Changes to an antibody Fv directed at a Thioclava DUF2513 protein

The binder covered a surface of the DUF2513 domain-containing protein from Thioclava made mostly of loops, with adjoining strand and helix residues. Nothing was measured experimentally; structures and binding effects alike were computational predictions.

Target sequence: MKRDDEYLRELLVEFEARDDWLIVVAEHLNMSADERRRHYHVLLLCDAELLAPVAKSTYRITSAGHDFLEATRDAGIWAKTKEVVAREGGSATLDILKELATGLLRKQIEERTGLKL

Starting Fv: VH: EVQLVESGPALVKPTQTLTLTCSFSGFSLDDDGDQISWIRQPPGKALEWLALIADFEGDEYITYSSSLKTRLTISKDTSKSQVVLTMTNMDPVDTATYYCARGDVTYPYGLNDLDLWGRGTLVTVSS VL: QPVLTQPPSASGTPGQRVTISCSGSSSNIGKTGVSWYQQVPGTAPKLLIYGNGERPSGVPDRFSGSKSATSASLAISGLQSEDEADYYCAALDQSLSVTIVFGGGTKLTVL

Computed backbone of the complex, before any changes:
Amino acid sequence: MKRDDEYLRELLVEFEARDDWLIVVAEHLNMSADERRRHYHVLLLCDAELLAPVAKSTYRITSAGHDFLEATRDAGIWAKTKEVVAREGGSATLDILKELATGLLRKQIEERTGLKL
Amino acid sequence: EVQLVESGPALVKPTQTLTLTCSFSGFSLDDDGDQISWIRQPPGKALEWLALIADFEGDEYITYSSSLKTRLTISKDTSKSQVVLTMTNMDPVDTATYYCARGDVTYPYGLNDLDLWGRGTLVTVSS
Amino acid sequence: QPVLTQPPSASGTPGQRVTISCSGSSSNIGKTGVSWYQQVPGTAPKLLIYGNGERPSGVPDRFSGSKSATSASLAISGLQSEDEADYYCAALDQSLSVTIVFGGGTKLTVL
């Protein structure tokens, strides 16, 4: 199953939008294709330390996960980040995606405020 | 043997606070991700989930029914193997059998999979 | 109104197959497994089905379950008189906070 970076971000946005920090993800026998895809991407978020398991099938967003969300929150920044990666002929690790999005956000803030960050 | 037993008053007057105790044996809440839920059932009516308490490796997690959360408090006393539910401002519509139930949150079960139930205790709210 | 919707009653004759439906949403059934509980009158509920139709140890294989993105079904084959009971579906709802939601229950009559 191939990693879908847009889906990873969408999952984090979904999880952050809730009033509760506890995230429960289906993990049972005979899961549907959609359930397997969701669970696999939750495991990828754990591998990247953007989520942390709290117990079986239960998770929380980490500090790094919130930082990734802040860097990629603006849909324009995220779209430009993906465009830059695609133009360079490839894909990027989640760390590189975060660094690109953070750099683009920093540039936008500097242009708007006149501050040097 | 693994057991759950509910205890509390059989009769409560309107406006009083109900206190229910779930006493359990044969398992522990403090290291395995087990949860205790409270569920009520008015006579002849459907089950209604009230609250749960779980322990995630020393981090206590509590959640309540959205419609009743301002009236409910759940707590545990691990040293006594007890979970306590309080419900404030009781009304005759709260007359029900109150159950405690355990869920084992380890794979393959989820938080909604209550594999062990107490026998329940009837609470009547009347003047 | 219950978050999960069940028909209020169902019936069948001994030996037949009966199904009981449970309708929910993508915020509960679509994201979690479904529990089914049997409640014989005067007793506590008993877990019959969890996940995507798995049975706990000791539950006869004539009980089976399935689910889709927004609904679930309990099937009872080889219907027996002792199957006369109330049946409840349950799921986890995470739309705002983590809660357990029950269906309104189905009274099964064995004719």

Binder residues carry the prefix VH or VL, and target residues carry none. Numbering is sequential along each chain and follows no antibody scheme. Each round was built on and compared with the parent, the best design up to that point.

1. The first round combined VH Y61V, VL S95Q and VL V98W. VH Y61 had hydrogen-bonded to D20 and lain against D20, W21 and L22; VL S95 had grazed R18; VL V98 had touched L22 and bonded to D20 through its backbone. The changes seemed to diminish predicted affinity greatly. No reliable pose emerged, but valine probably could not replace tyrosine's ring and hydroxyl.

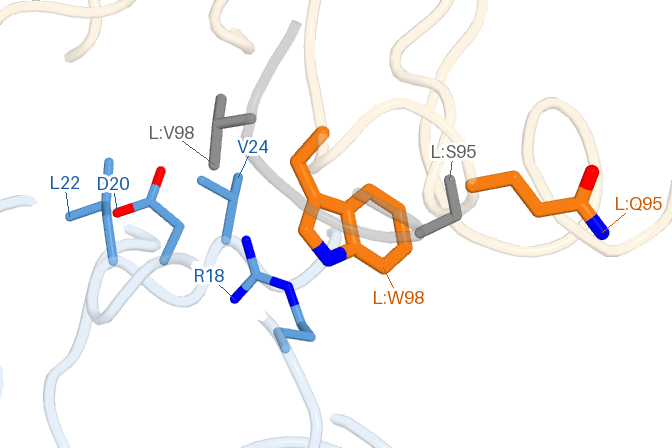
VL V98W and VL S95Q overlaid on the parent's pose near R18, D20, L22 and V24, with old side chains gray, new ones orange and target residues blue. Only one of the repeated predictions is pictured each time, with dashes for its possible hydrogen bonds; the discussion ignores those that don't recur across predictions.

2. VH F56W, VH Y61D and VL S95E replaced a phenylalanine resting on L22, V54 and A55, the tyrosine at D20 and the serine near R18. In this binder, they sharply reduced computed binding. The pose was uncertain, though an aspartate facing D20 would be expected to repel it.

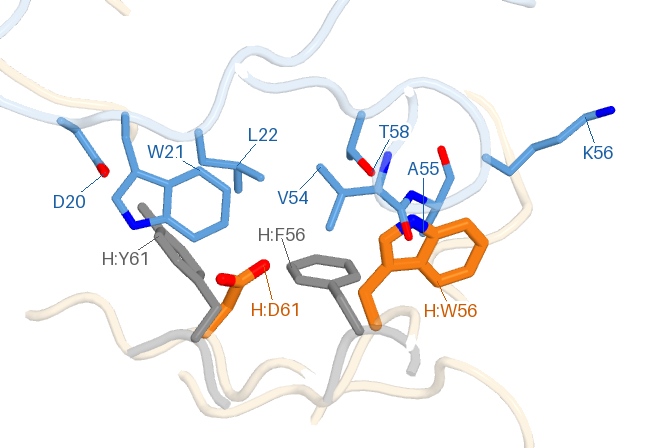
VH F56W and VH Y61D overlaid on the parent's pose near D20, W21, L22, V54 and A55.

3. VH Y61R, VH Y107P and VL T32I altered the tyrosine at D20, another against H28 and K56, and a threonine brushing A26. The set was a large predicted loss for binding. The Fv could not be placed confidently; removing both aromatic rings may have cost too much packing.

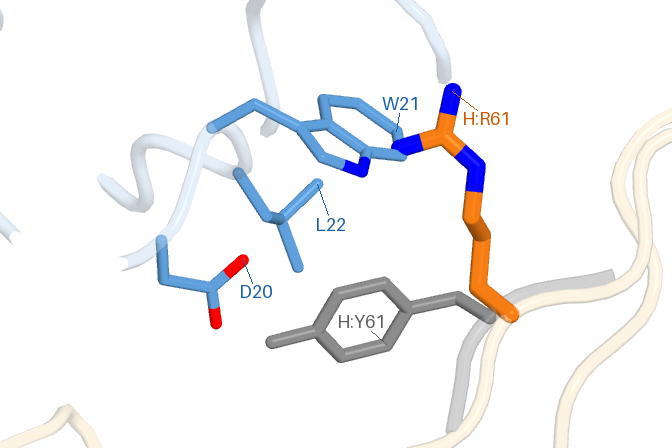
VH Y61R overlaid on the parent's pose beside D20, W21 and L22.

4. VH Y107G came with VL E54K and VL Q94L. The tyrosine had met H28 and K56, the glutamate had touched L29 and hydrogen-bonded to N30, and the glutamine had bonded to R18 and the V24 backbone. In this variant, the modelled bond with the target was far weaker than in the parent. No dependable pose explained this, although a leucine side chain cannot form hydrogen bonds.

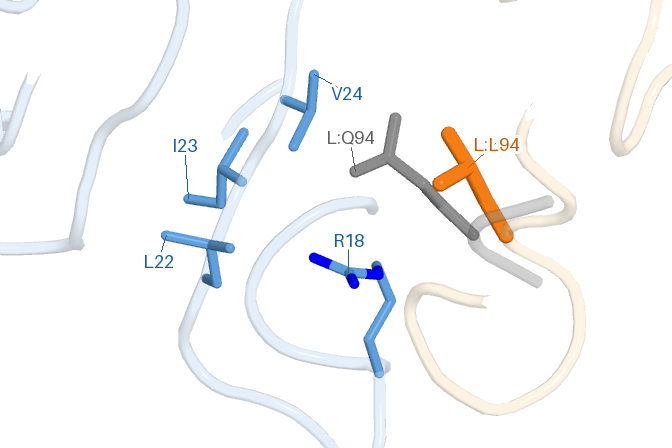
VL Q94L overlaid on the parent's pose near R18, L22, I23 and V24.

5. VH Y61S, VL E54I and VL L96W replaced the tyrosine at D20, the glutamate at L29 and N30, and a leucine paired backbone to backbone with D19 and D20. They appeared to lower predicted affinity severely. The new contacts were unresolved, but serine was probably too small to cover W21 and L22.

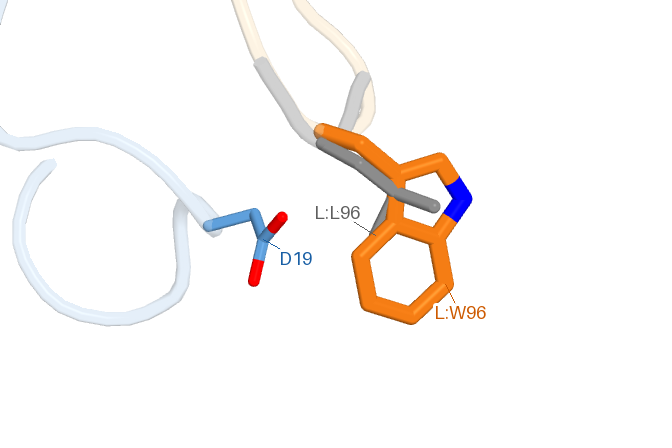
VL L96W beside D19.

6. VH F56V, VH G110E and VL T32N changed the phenylalanine on L22, V54 and A55, a glycine without lasting contact, and the threonine near A26. In this binder, they boosted predicted binding, and the variant became the parent. VH V56 lay against W21, L22 and V54, VH E110 reached A26 and H28, and VL N32 settled on A26. Elsewhere, VH V105 gained contact with K56, VH P108 with L29 and VL V98 with V24, while losses included the VL K31 salt bridge to E14. Broader packing around A26 may have outweighed the losses, but no change could be credited alone.

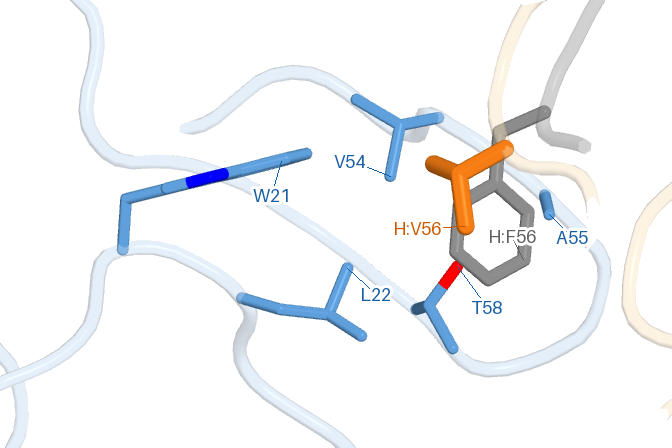
VH F56V among W21, L22, V54, A55 and T58.

7. VH D32N, VH V105R and VL Q94L replaced an aspartate against A55, the valine against K56, and the glutamine bonded to R18 and V24. Together they were a heavy loss for computed binding. VH N32 kept no stable contact, VH R105 only skimmed A55, K56 and T58, and VL L94 scarcely reached R18 and V24. VL L96 also lost its backbone bond to D20. Missing hydrogen bonds and a positive charge beside K56 were plausible causes.

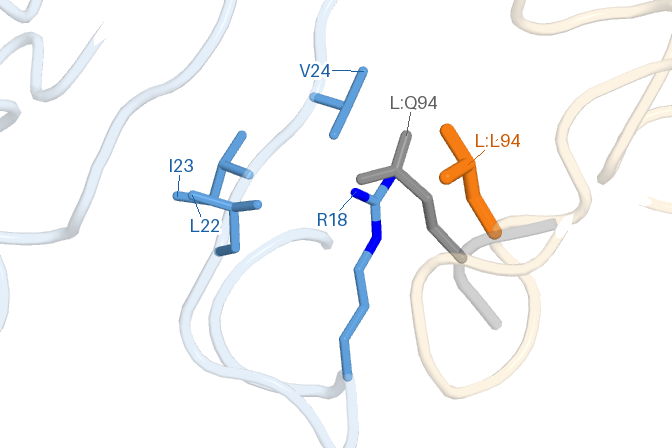
VL Q94L near R18, L22, I23 and V24.

8. VH V56A, VH Y61D and VH E110Y altered the valine on W21, L22 and V54, the tyrosine at D20, and the glutamate on A26 and H28. The variant was predicted to hold the target much more weakly than the parent. Its placement was unreliable; shortening both side chains over W21 and L22 may have uncovered that hydrophobic patch.

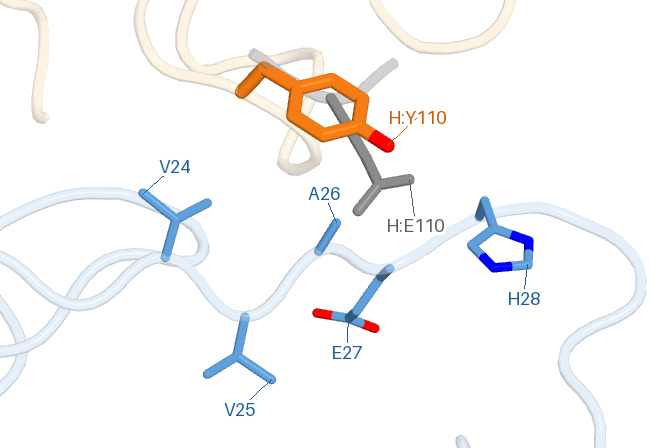
VH E110Y beside the target stretch from V24 to H28.

9. VH Y61F, VL N32T and VL L92V changed residues touching D20 through L22, A26 and V24, respectively. They seemed to diminish computed affinity greatly, and no trustworthy pose was found. Phenylalanine kept the ring but lacked the hydroxyl, suggesting that the bond to D20 mattered, although either VL change could also have been responsible.

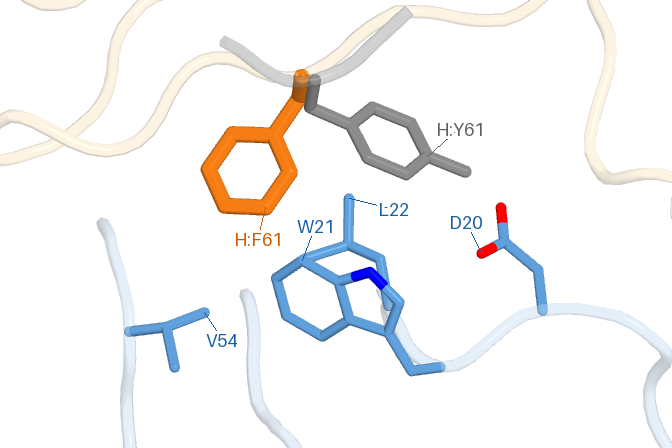
VH Y61F overlaid on the parent's pose near D20, W21, L22 and V54.

10. VH G33E, VH N112G and VL E54Y replaced a glycine grazing A55, an asparagine without persistent contact, and the glutamate at L29 and N30. In this binder, they improved modelled binding and were carried forward as the new parent. VL Y54 lay against H28 and L29, whereas neither new VH residue consistently met the target. VH E110 now formed a salt bridge with K56 and a hydrogen bond to S57, while VH Y107 left H28 and L29 and VH P108 left L29. Both the aromatic packing and the charge pair may have helped; any contribution from the VH changes was presumably indirect.

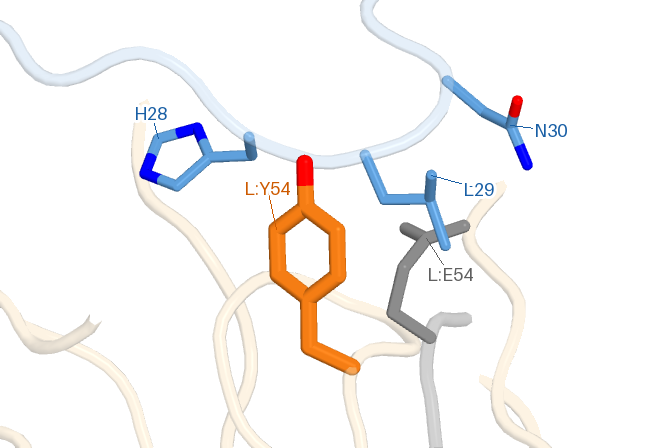
VL E54Y beside H28, L29 and N30.

11. VH L111R, VL S97R and VL V98F changed a leucine at the edge of L22 and V24, a serine against D20, and a valine against L22 and V24. The combination was a major predicted loss for binding. The pose was undetermined, but charge and bulk were probably ill suited to these nonpolar target residues.

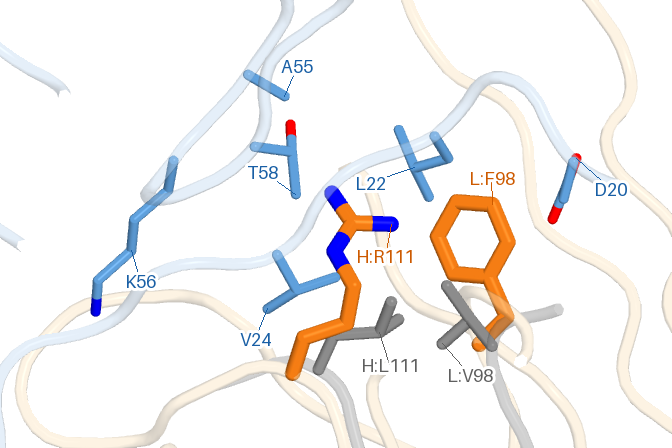
VL V98F and VH L111R overlaid on the parent's pose near D20, L22, V24 and K56.

12. VH L111Q, VL L96I and VL S97N replaced the leucine near L22 and V24, the leucine paired with D19 and D20, and the serine at D20. In this variant, the computed association was far weaker than in the parent. VH Q111 gained packing against V24 and T58, but VL I96 lost the backbone bond to D20, which VL N97 hardly touched. VH Y61 also withdrew from W21, and VL V98 from L22. A loosened hold on this target loop was the likely cost.

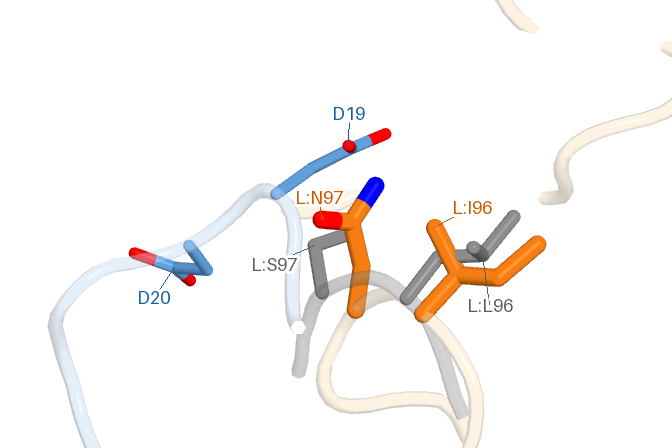
VL L96I and VL S97N beside D19 and D20.

13. VH Y61Q, VH L111F and VL L92D altered the tyrosine at D20, the leucine near L22 and V24, and another leucine resting on V24. They appeared to weaken predicted affinity drastically. No reliable contacts could be assigned, though burying aspartate against V24 would probably be costly.

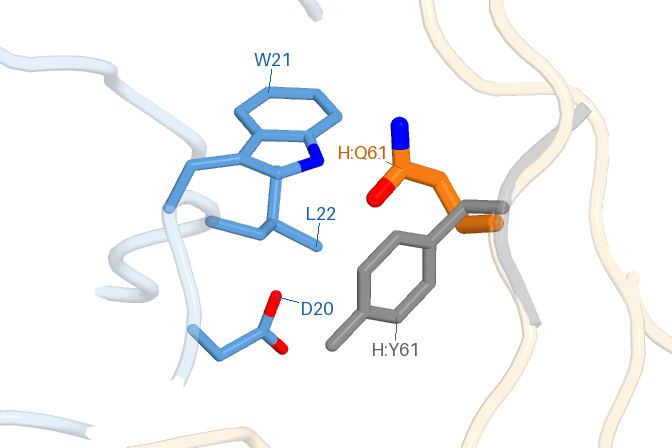
VH Y61Q overlaid on the parent's pose beside D20, W21 and L22.

14. VH P108I, VL G53A and VL Y54F replaced a proline brushing K56, a glycine brushing L29, and the tyrosine on H28 and L29. In this binder, they strongly reduced predicted binding. VH I108 still only grazed K56, and VL A53 and VL F54 both met L29, but the ring lost H28. The backbone bond from VL G51 to L29 disappeared, and one to K56 shifted from VH V105 to VH Y107. Replacing glycine and proline may have reshaped both binder loops.

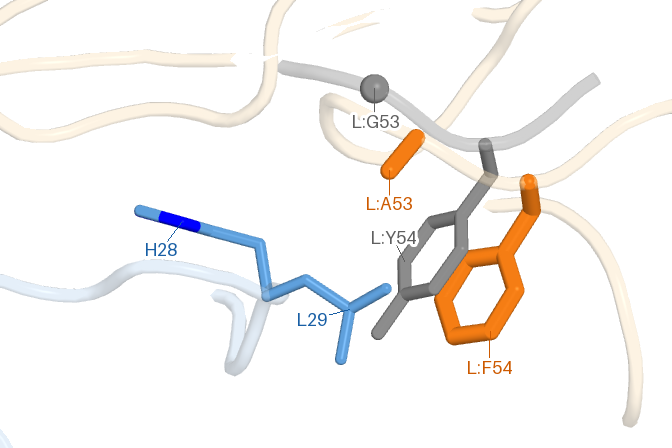
VL Y54F and VL G53A beside H28 and L29.

15. VH Y61R, VH Y107W and VH E110G changed the tyrosine at D20, the tyrosine now skimming K56, and the glutamate engaging A26, K56 and S57. They were a large loss for modelled binding. No convincing pose remained, but glycine could not have kept the salt bridge, and arginine probably substituted poorly for the aromatic ring.

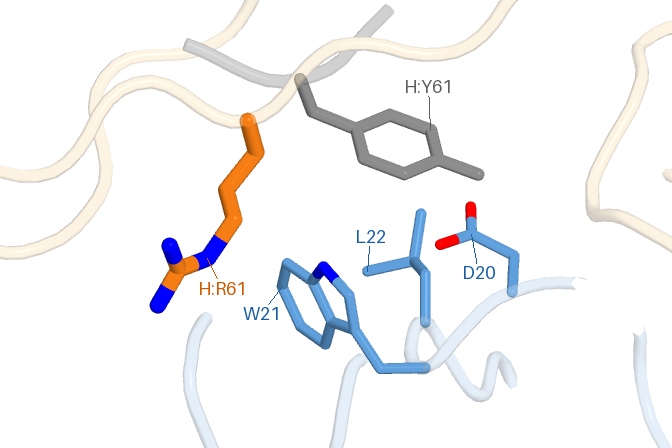
VH Y61R beside D20, W21 and L22.

The best design overall came from round 10 and carried VH G33E, VH F56V, VH G110E, VH N112G, VL T32N and VL E54Y. It was predicted to bind far better than the starting Fv, with moderate confidence in its interface.

Final Fv: VH: EVQLVESGPALVKPTQTLTLTCSFSGFSLDDDEDQISWIRQPPGKALEWLALIADVEGDEYITYSSSLKTRLTISKDTSKSQVVLTMTNMDPVDTATYYCARGDVTYPYELGDLDLWGRGTLVTVSS VL: QPVLTQPPSASGTPGQRVTISCSGSSSNIGKNGVSWYQQVPGTAPKLLIYGNGYRPSGVPDRFSGSKSATSASLAISGLQSEDEADYYCAALDQSLSVTIVFGGGTKLTVL

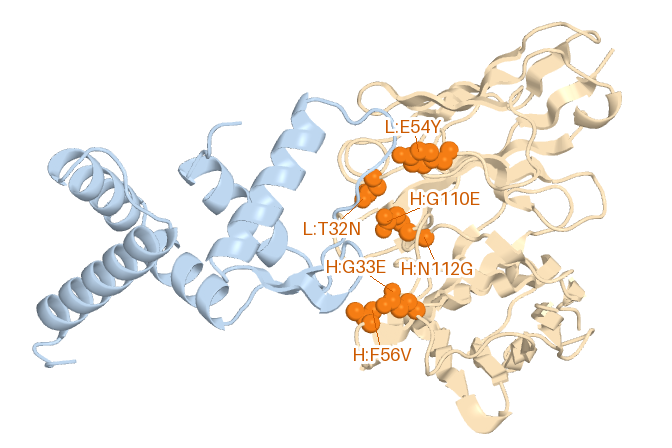
The whole final complex, with the target pale blue, the binder pale orange and side chains differing from the start as orange spheres.

The predictions favored a close fit along the target loop from R18 to V24. This involved VH Y61, with a ring for W21 and L22 and a hydroxyl for D20; VL Q94, hydrogen-bonding to R18 and V24; VL L96, pairing its backbone with D19 and D20 beside the small VL S97; and aliphatic VL L92 and VL V98 on V24. They also favored designs with compact VH V56 against V54, acidic VH E110 facing K56 and S57, and aromatic VL Y54 over H28 and L29. They disfavored every combination that replaced VH Y61 or VL Q94, put charge or large rings against L22 and V24, or broke backbone pairing with D20 or L29. Because changes always came together, each preference at a single position remained an inference.